The target is a Se/S carrier protein-like domain-containing protein from Eubacteriales.

Target sequence: MNFFVINAKSMTQAEKARLYLARSGIKSVVMRTTGRSGCTFSLKIFGEKGTVCPLLSRVGISCDIPR

Starting antibody Fv, with VH and VL each numbered sequentially: VH: QVQLVQSGAEVKKPGASVKVSCKASGYTFTNHDINWVRQATGQGLEWMGGMEPLQGLAGYAQKFQGRVTMTTNTAISTAYMELSSLRSEDTAVYYCVRAPIFSRGGTLINYFDPWGQGTLVTVSS VL: QSVLTQPPSASGTPGQRVTISCSGSSSNIGRYTVSWYQQLPGTAPKLLIYSNNKRPSGVPDRFSGSKSGTSASLAIGGLQSEDEADYYCAALDSSLNSDEVFGGGTRLTVL

Predicted structure:
Amino acid sequence: MNFFVINAKSMTQAEKARLYLARSGIKSVVMRTTGRSGCTFSLKIFGEKGTVCPLLSRVGISCDIPR
Amino acid sequence: QVQLVQSGAEVKKPGASVKVSCKASGYTFTNHDINWVRQATGQGLEWMGGMEPLQGLAGYAQKFQGRVTMTTNTAISTAYMELSSLRSEDTAVYYCVRAPIFSRGGTLINYFDPWGQGTLVTVSS
Amino acid sequence: QSVLTQPPSASGTPGQRVTISCSGSSSNIGRYTVSWYQQLPGTAPKLLIYSNNKRPSGVPDRFSGSKSGTSASLAIGGLQSEDEADYYCAALDSSLNSDEVFGGGTRLTVL
């Protein structure tokens, strides 16, 4: 199953994205990484970037791909 | 029997704001996005933005960023589009549309069905 | 102007087949599905074709859509006087943050 990851600004934003994707038939998992700089959030999305990112952009969610 | 029914025509002066309502019926309001499209007299169609009503997420075309706000009241199955700082160029018919958009089998499917009847907004000095 | 290019007008006589083209790019039609809308004079647009070639319930089978590369086509067979309308193609465009983009519209006249 192909996936990609995007950064999220908060747990709240990550969960909102996950719920919207679920309604749209796209599976995703919120990931929380706790490090020295505090918590960071990301969303592991099962699907193609070209399919999913337009859907997220449509509702104001940036596809911020980690580099 | 899916219907979108919009508020009546408006006449505004430059610099004012307008808020158009769109009442949905015949489907579960939170299952699909609502988008807004406008059409100036004798011109083509222009997408303004959309929003998903369950959580209130919204996205706007860059041309309207900062001037448009799209909201919903899910208790009454109604969407709203508010456009501020009106200019004469904003004179148009404004449509709300139900926007099914989803992925199936790895393919993104999207279309607008149905359209509201349209709301004429006239901006005149 | 319009991101998707359509001829500004088309015409035919009753019973004929007419096609309306819609030309785009790899960022829109080449990547995303095409939909078509019919706008009768004085009315809101109505969905005619979605997913390139699918008809919603209530749309006659004389309407058909196709897509090849970065272009799409709407065909209307058995042309009737009530088909006189404006026709718009639409698709998402990845170069515009996945905005919906429309063709400029084609005014179809039934002679």

Every structure and binding outcome here comes from computation, and none has been measured.

## Mutant 1: VH 31 and 58

We change VH asparagine 31 to glycine and alanine 58 to valine; predicted affinity about matches the starting design, which remains our template. VH 31, in CDR-H1, only grazes target Arg23 either way. VH 58, in CDR-H2, keeps its hydrogen bond to target Gly60, plausibly because that bond joins backbone atoms.

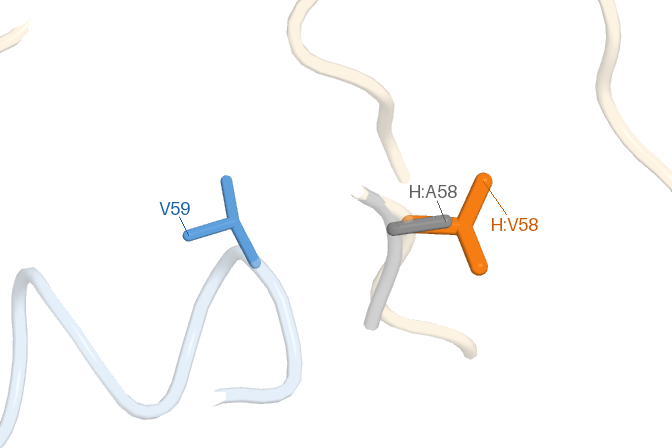
VH alanine 58 to valine beside target Val59, with the old side chain gray, the new one orange and the target blue. Only one of the repeated predictions is pictured each time, with dashes for its possible hydrogen bonds; a bond that most other predictions lack is treated as absent in the text.

## Mutant 2: VH 32 and VL 99

Our model estimates that VH histidine 32 to asparagine with VL aspartate 99 to serine boosts binding. Neither new residue does more than brush the target. VH Glu52 gains a salt bridge to target Arg23, but hydrogen bonds disappear elsewhere, so the contacts do not clearly explain the gain. This becomes the template.

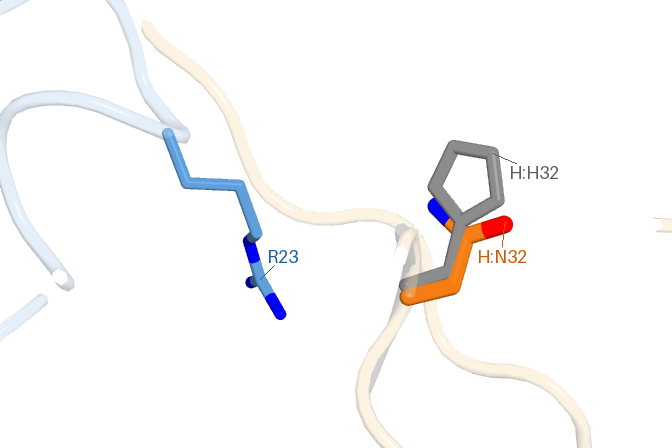
VH histidine 32 to asparagine, near target Arg23.

## Mutant 3: VH 55 and 108

Now, when it comes to VH glutamine 55 to asparagine and leucine 108 to glutamate, predicted binding gets far worse. In the template, VH Gln55 lies against target Lys16 and Leu19, and VH Leu108 against target Thr51 and Leu55. A shorter reach or a charge beside leucine could hurt, but the mutant cannot be placed reliably, so its contacts are unknown.

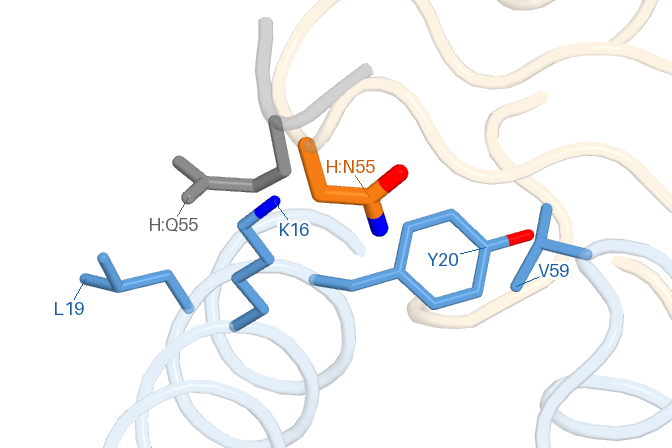
VH glutamine 55 to asparagine, overlaid on the template's pose, with target Lys16, Leu19, Tyr20 and Val59.

## Mutant 4: VH 35 and 59

We mutate VH asparagine 35 to tyrosine and glycine 59 to phenylalanine; predicted affinity roughly matches the template, which stays. VH Tyr35 preserves a hydrogen bond to target Arg58, and both new rings press against that arginine. Meanwhile VH Trp47 loses its packing there, so the added bulk may simply trade one contact for another.

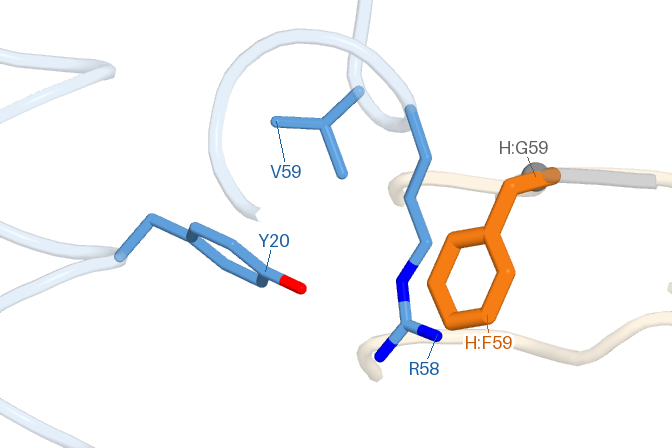
VH glycine 59 to phenylalanine, with the old binder overlaid on the new pose, near target Tyr20, Arg58 and Val59.

## Mutant 5: VH 50 and 101

Our model estimates that VH glycine 50 to tyrosine with isoleucine 101 to lysine greatly diminishes binding. VH Lys101 still meets target Leu55 but brings a positive charge close to target Arg58, where VH Tyr50 now also rests. The binder shifts, perhaps through repulsion, crowding or both.

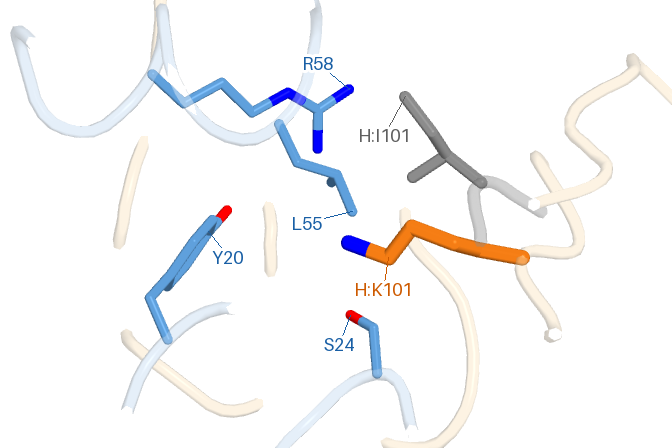
VH isoleucine 101 to lysine, with the old binder overlaid on the new pose, near target Tyr20, Ser24, Leu55 and Arg58.

## Mutant 6: VH 33 and 103

With VH aspartate 33 to lysine and serine 103 to methionine, predicted binding gets much worse. VH Asp33 normally hydrogen-bonds to target Tyr20 and pairs with target Arg23, while VH Ser103 touches target Ile26. Reversing the charge opposite an arginine is a likely culprit, though there is no dependable pose to check.

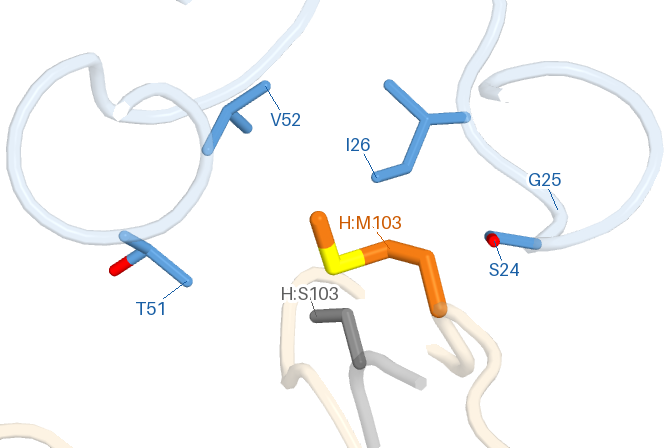
VH serine 103 to methionine, near target Ser24, Ile26 and Thr51.

## Mutant 7: VH 57 and 101

We change VH leucine 57 to glycine and isoleucine 101 to leucine; predicted affinity falls below the template's. VH Leu101 keeps the contact with target Leu55 and adds others. Suspicion therefore falls on VH 57, where leucine nestles among target Lys16, Tyr20, Val59 and Ile61, a largely hydrophobic patch that glycine cannot fill.

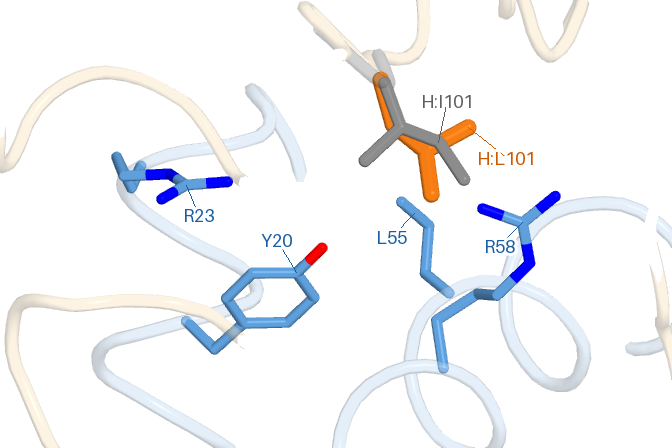
VH isoleucine 101 to leucine, among target Tyr20, Arg23, Leu55 and Arg58.

## Mutant 8: VH 55 and 103

Our model estimates that VH glutamine 55 to glutamate with serine 103 to alanine improves binding. VH Glu55 retains the contacts with target Lys16 and Leu19, and its charge may suit the lysine, although no salt bridge appears. VH Ala103 exchanges packing against target Ile26 for a backbone hydrogen bond to target Ser24. Both mutations join the template.

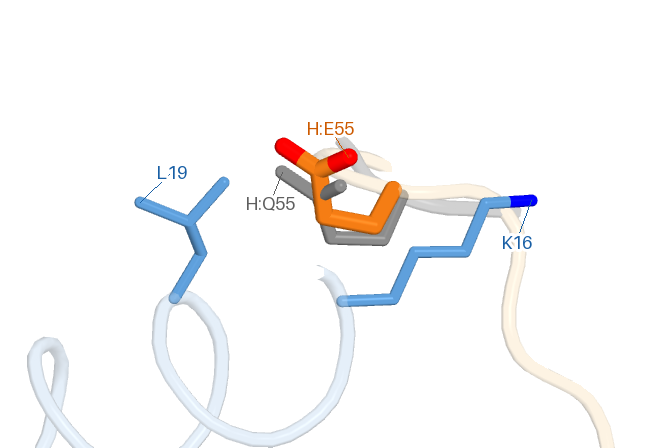
VH glutamine 55 to glutamate, beside target Lys16 and Leu19.

## Mutant 9: VH 58 and 103

When it comes to VH alanine 58 to isoleucine and alanine 103 to glutamine, predicted binding gets far worse. The alanines make backbone hydrogen bonds to target Val59 and Ser24, respectively, and both bonds vanish. VH Gln103 settles against target Ile26 and Thr51, apparently without making up the loss.

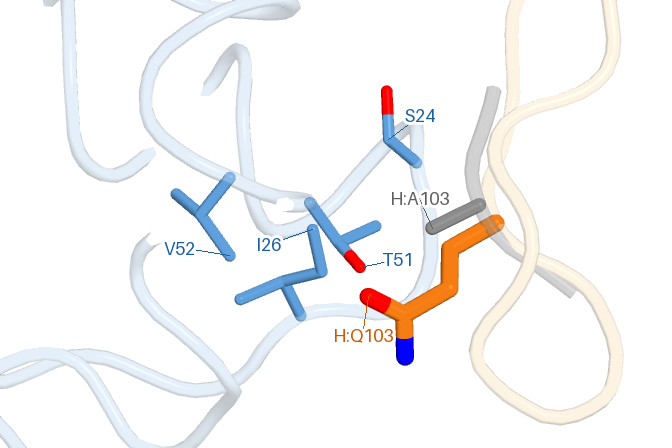
VH alanine 103 to glutamine, near target Ser24, Ile26, Thr51 and Val52.

## Mutant 10: VH 57 and 110

We mutate VH leucine 57 to glycine and asparagine 110 to phenylalanine; predicted affinity decreases relative to the template. Glycine again vacates the patch around target Tyr20 and Val59. In CDR-H3, VH Phe110 cannot reproduce the asparagine's hydrogen bond to target Arg58, so either change could contribute.

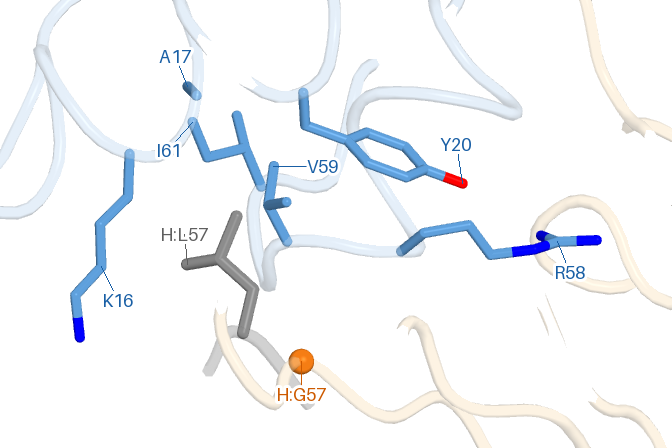
VH leucine 57 to glycine, facing target Lys16, Tyr20, Val59 and Ile61.

## Mutant 11: VH 103 and VL 32

Our model estimates that VH alanine 103 to glutamine with VL tyrosine 32 to glutamine leaves binding about the same. VH 103 swaps its hydrogen bond to target Ser24 for one to the backbone of target Gly25. VL 32 gives up packing against target Pro54 but bonds to the backbone of target Gly50 and Thr51. These exchanges may cancel out, and the template stays.

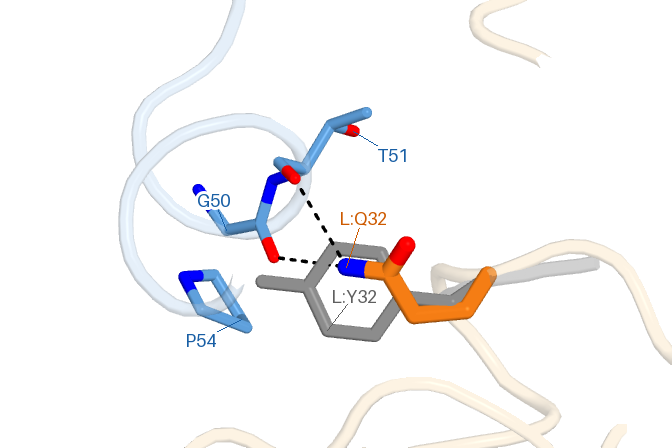
VL tyrosine 32 to glutamine, with the old binder overlaid on the new pose, near target Gly50, Thr51 and Pro54.

## Mutant 12: VH 102 and 106

Now, with VH phenylalanine 102 to histidine and glycine 106 to tyrosine, predicted binding gets better. VH 102 only skims the target before and after. VH Tyr106 lies against target Glu48, while VH Gly105 takes over the backbone hydrogen bond to target Thr51. The extra packing may help, but neither mutation is tested alone. Both enter the template.

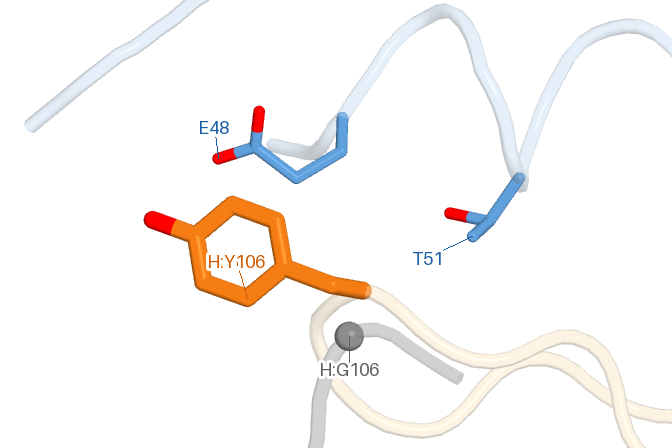
VH glycine 106 to tyrosine, beside target Glu48 and Thr51.

## Mutant 13: VH 58 and 101

We change VH alanine 58 to isoleucine and isoleucine 101 to valine; predicted affinity drops relative to the template. VH Ile58 keeps the backbone bond to target Val59. The shorter VH Val101 still reaches target Leu55 but no longer packs against target Arg58, which may account for some of the decline.

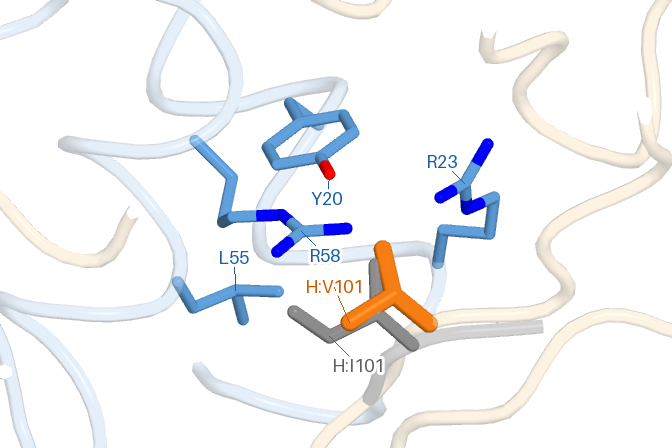
VH isoleucine 101 to valine, among target Tyr20, Arg23, Leu55 and Arg58.

## Mutant 14: VH 58 and 103

On the updated template, our model estimates that VH alanine 58 to isoleucine with alanine 103 to glutamine sharply diminishes binding. This time VH 58 stays bonded to the target backbone, so losing that bond cannot explain both results. As in mutant 9, VH 103 loses its bond to target Ser24, and VH Ile101 its packing against target Arg58.

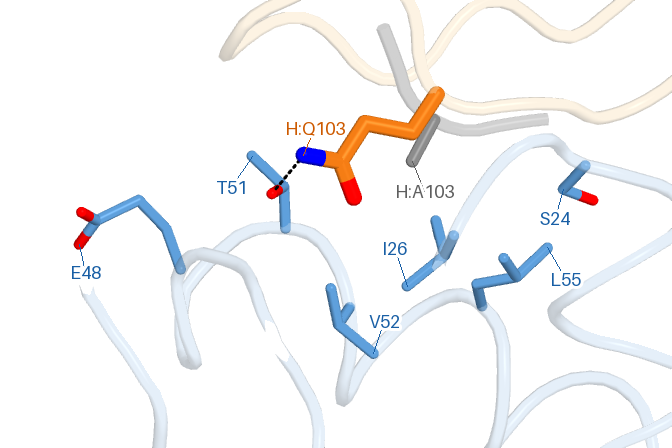
VH alanine 103 to glutamine, near target Ser24, Ile26, Glu48 and Thr51.

## Mutant 15: VH 33 and 50

As for VH aspartate 33 to glycine with glycine 50 to phenylalanine, predicted binding gets far worse. Removing the aspartate erases its hydrogen bond to target Tyr20 and its salt bridge to target Arg23. VH Phe50 meets target Arg58 and Val59, but VH Trp47 loses its hold on that arginine, as it does with tyrosine at VH 50.

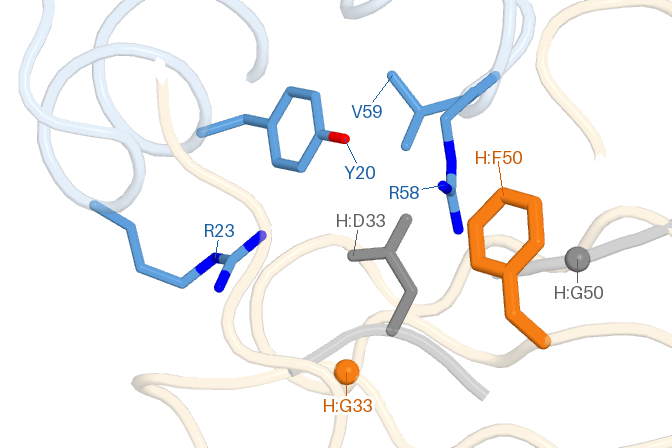
VH aspartate 33 to glycine and glycine 50 to phenylalanine, with target Tyr20, Arg23, Arg58 and Val59.

## Mutant 16: VH 32 and 59

We mutate VH asparagine 32 to aspartate and glycine 59 to valine; predicted affinity decreases relative to the template. VH Asp32 forms no salt bridge with nearby target Arg23. VH Val59 adds packing along target Arg58 to Gly60, but possibly at its neighbors' expense: VH Leu57 loses target Tyr20, and VH Ala58 its bond to target Val59.

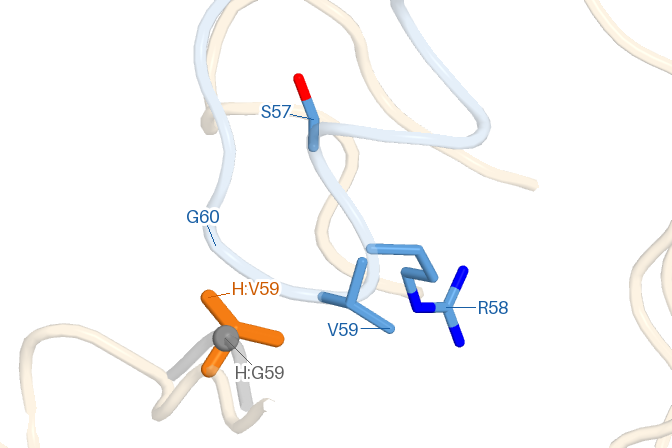
VH glycine 59 to valine, alongside target Ser57, Arg58, Val59 and Gly60.

## Mutant 17: VH 103 and VL 99

Our model estimates that VH alanine 103 to serine with VL serine 99 to aspartate, both reversions, greatly weakens binding. VH Ser103 returns to target Ile26 and gives up the bond to target Ser24. VL Asp99 makes no lasting contact, and neighboring VL Ser98 loses its backbone bond to target Arg58. At least one of the earlier mutations therefore seems to matter.

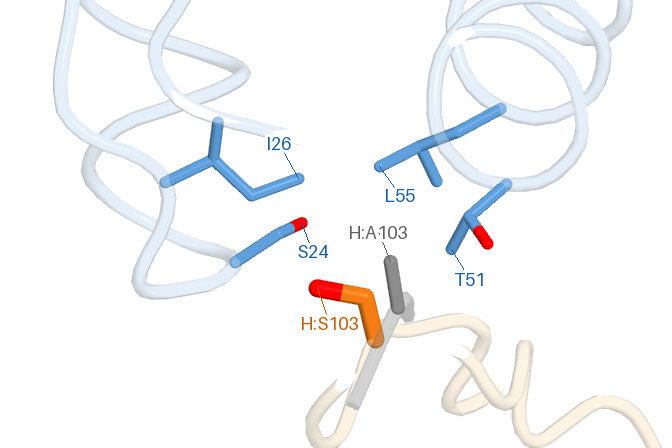
VH alanine 103 to serine, near target Ser24, Ile26, Thr51 and Leu55.

## What this target wants

The best design is mutant 12, predicted to bind far better than the start, with a confidently modelled interface. It carries VH Asn32, Glu55, His102, Ala103 and Tyr106, plus VL Ser99.

Final sequence: VH: QVQLVQSGAEVKKPGASVKVSCKASGYTFTNNDINWVRQATGQGLEWMGGMEPLEGLAGYAQKFQGRVTMTTNTAISTAYMELSSLRSEDTAVYYCVRAPIHARGYTLINYFDPWGQGTLVTVSS VL: QSVLTQPPSASGTPGQRVTISCSGSSSNIGRYTVSWYQQLPGTAPKLLIYSNNKRPSGVPDRFSGSKSGTSASLAIGGLQSEDEADYYCAALDSSLNSSEVFGGGTRLTVL

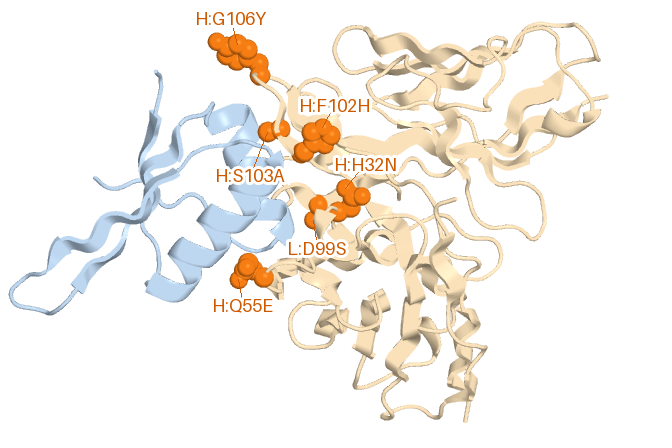
The final complex, with the target pale blue, the binder pale orange and the mutated side chains as orange spheres.

The predictions favor acidic partners for the target's arginines: VH Asp33 for target Arg23 and VL Glu100 for target Arg58. Hydrophobic packing surrounds these pairs, with VH Leu57 in the patch around target Tyr20 and Val59, VH Trp47 and Ile101 against target Arg58, and VH Leu108 over target Pro54 and Leu55. They also favor glutamate at VH 55, alanine at VH 103, tyrosine at VH 106 and serine at VL 99, though each arrives with a partner mutation and cannot take sole credit.

With the same caution, the predictions argue against removing the acid at VH 33, stripping the side chain from VH 57, or putting lysine at VH 101 or glutamate at VH 108. Added bulk at VH 50, 58 or 59 never accompanies a predicted gain, even when it makes new contacts, so small residues remain the favored choice there.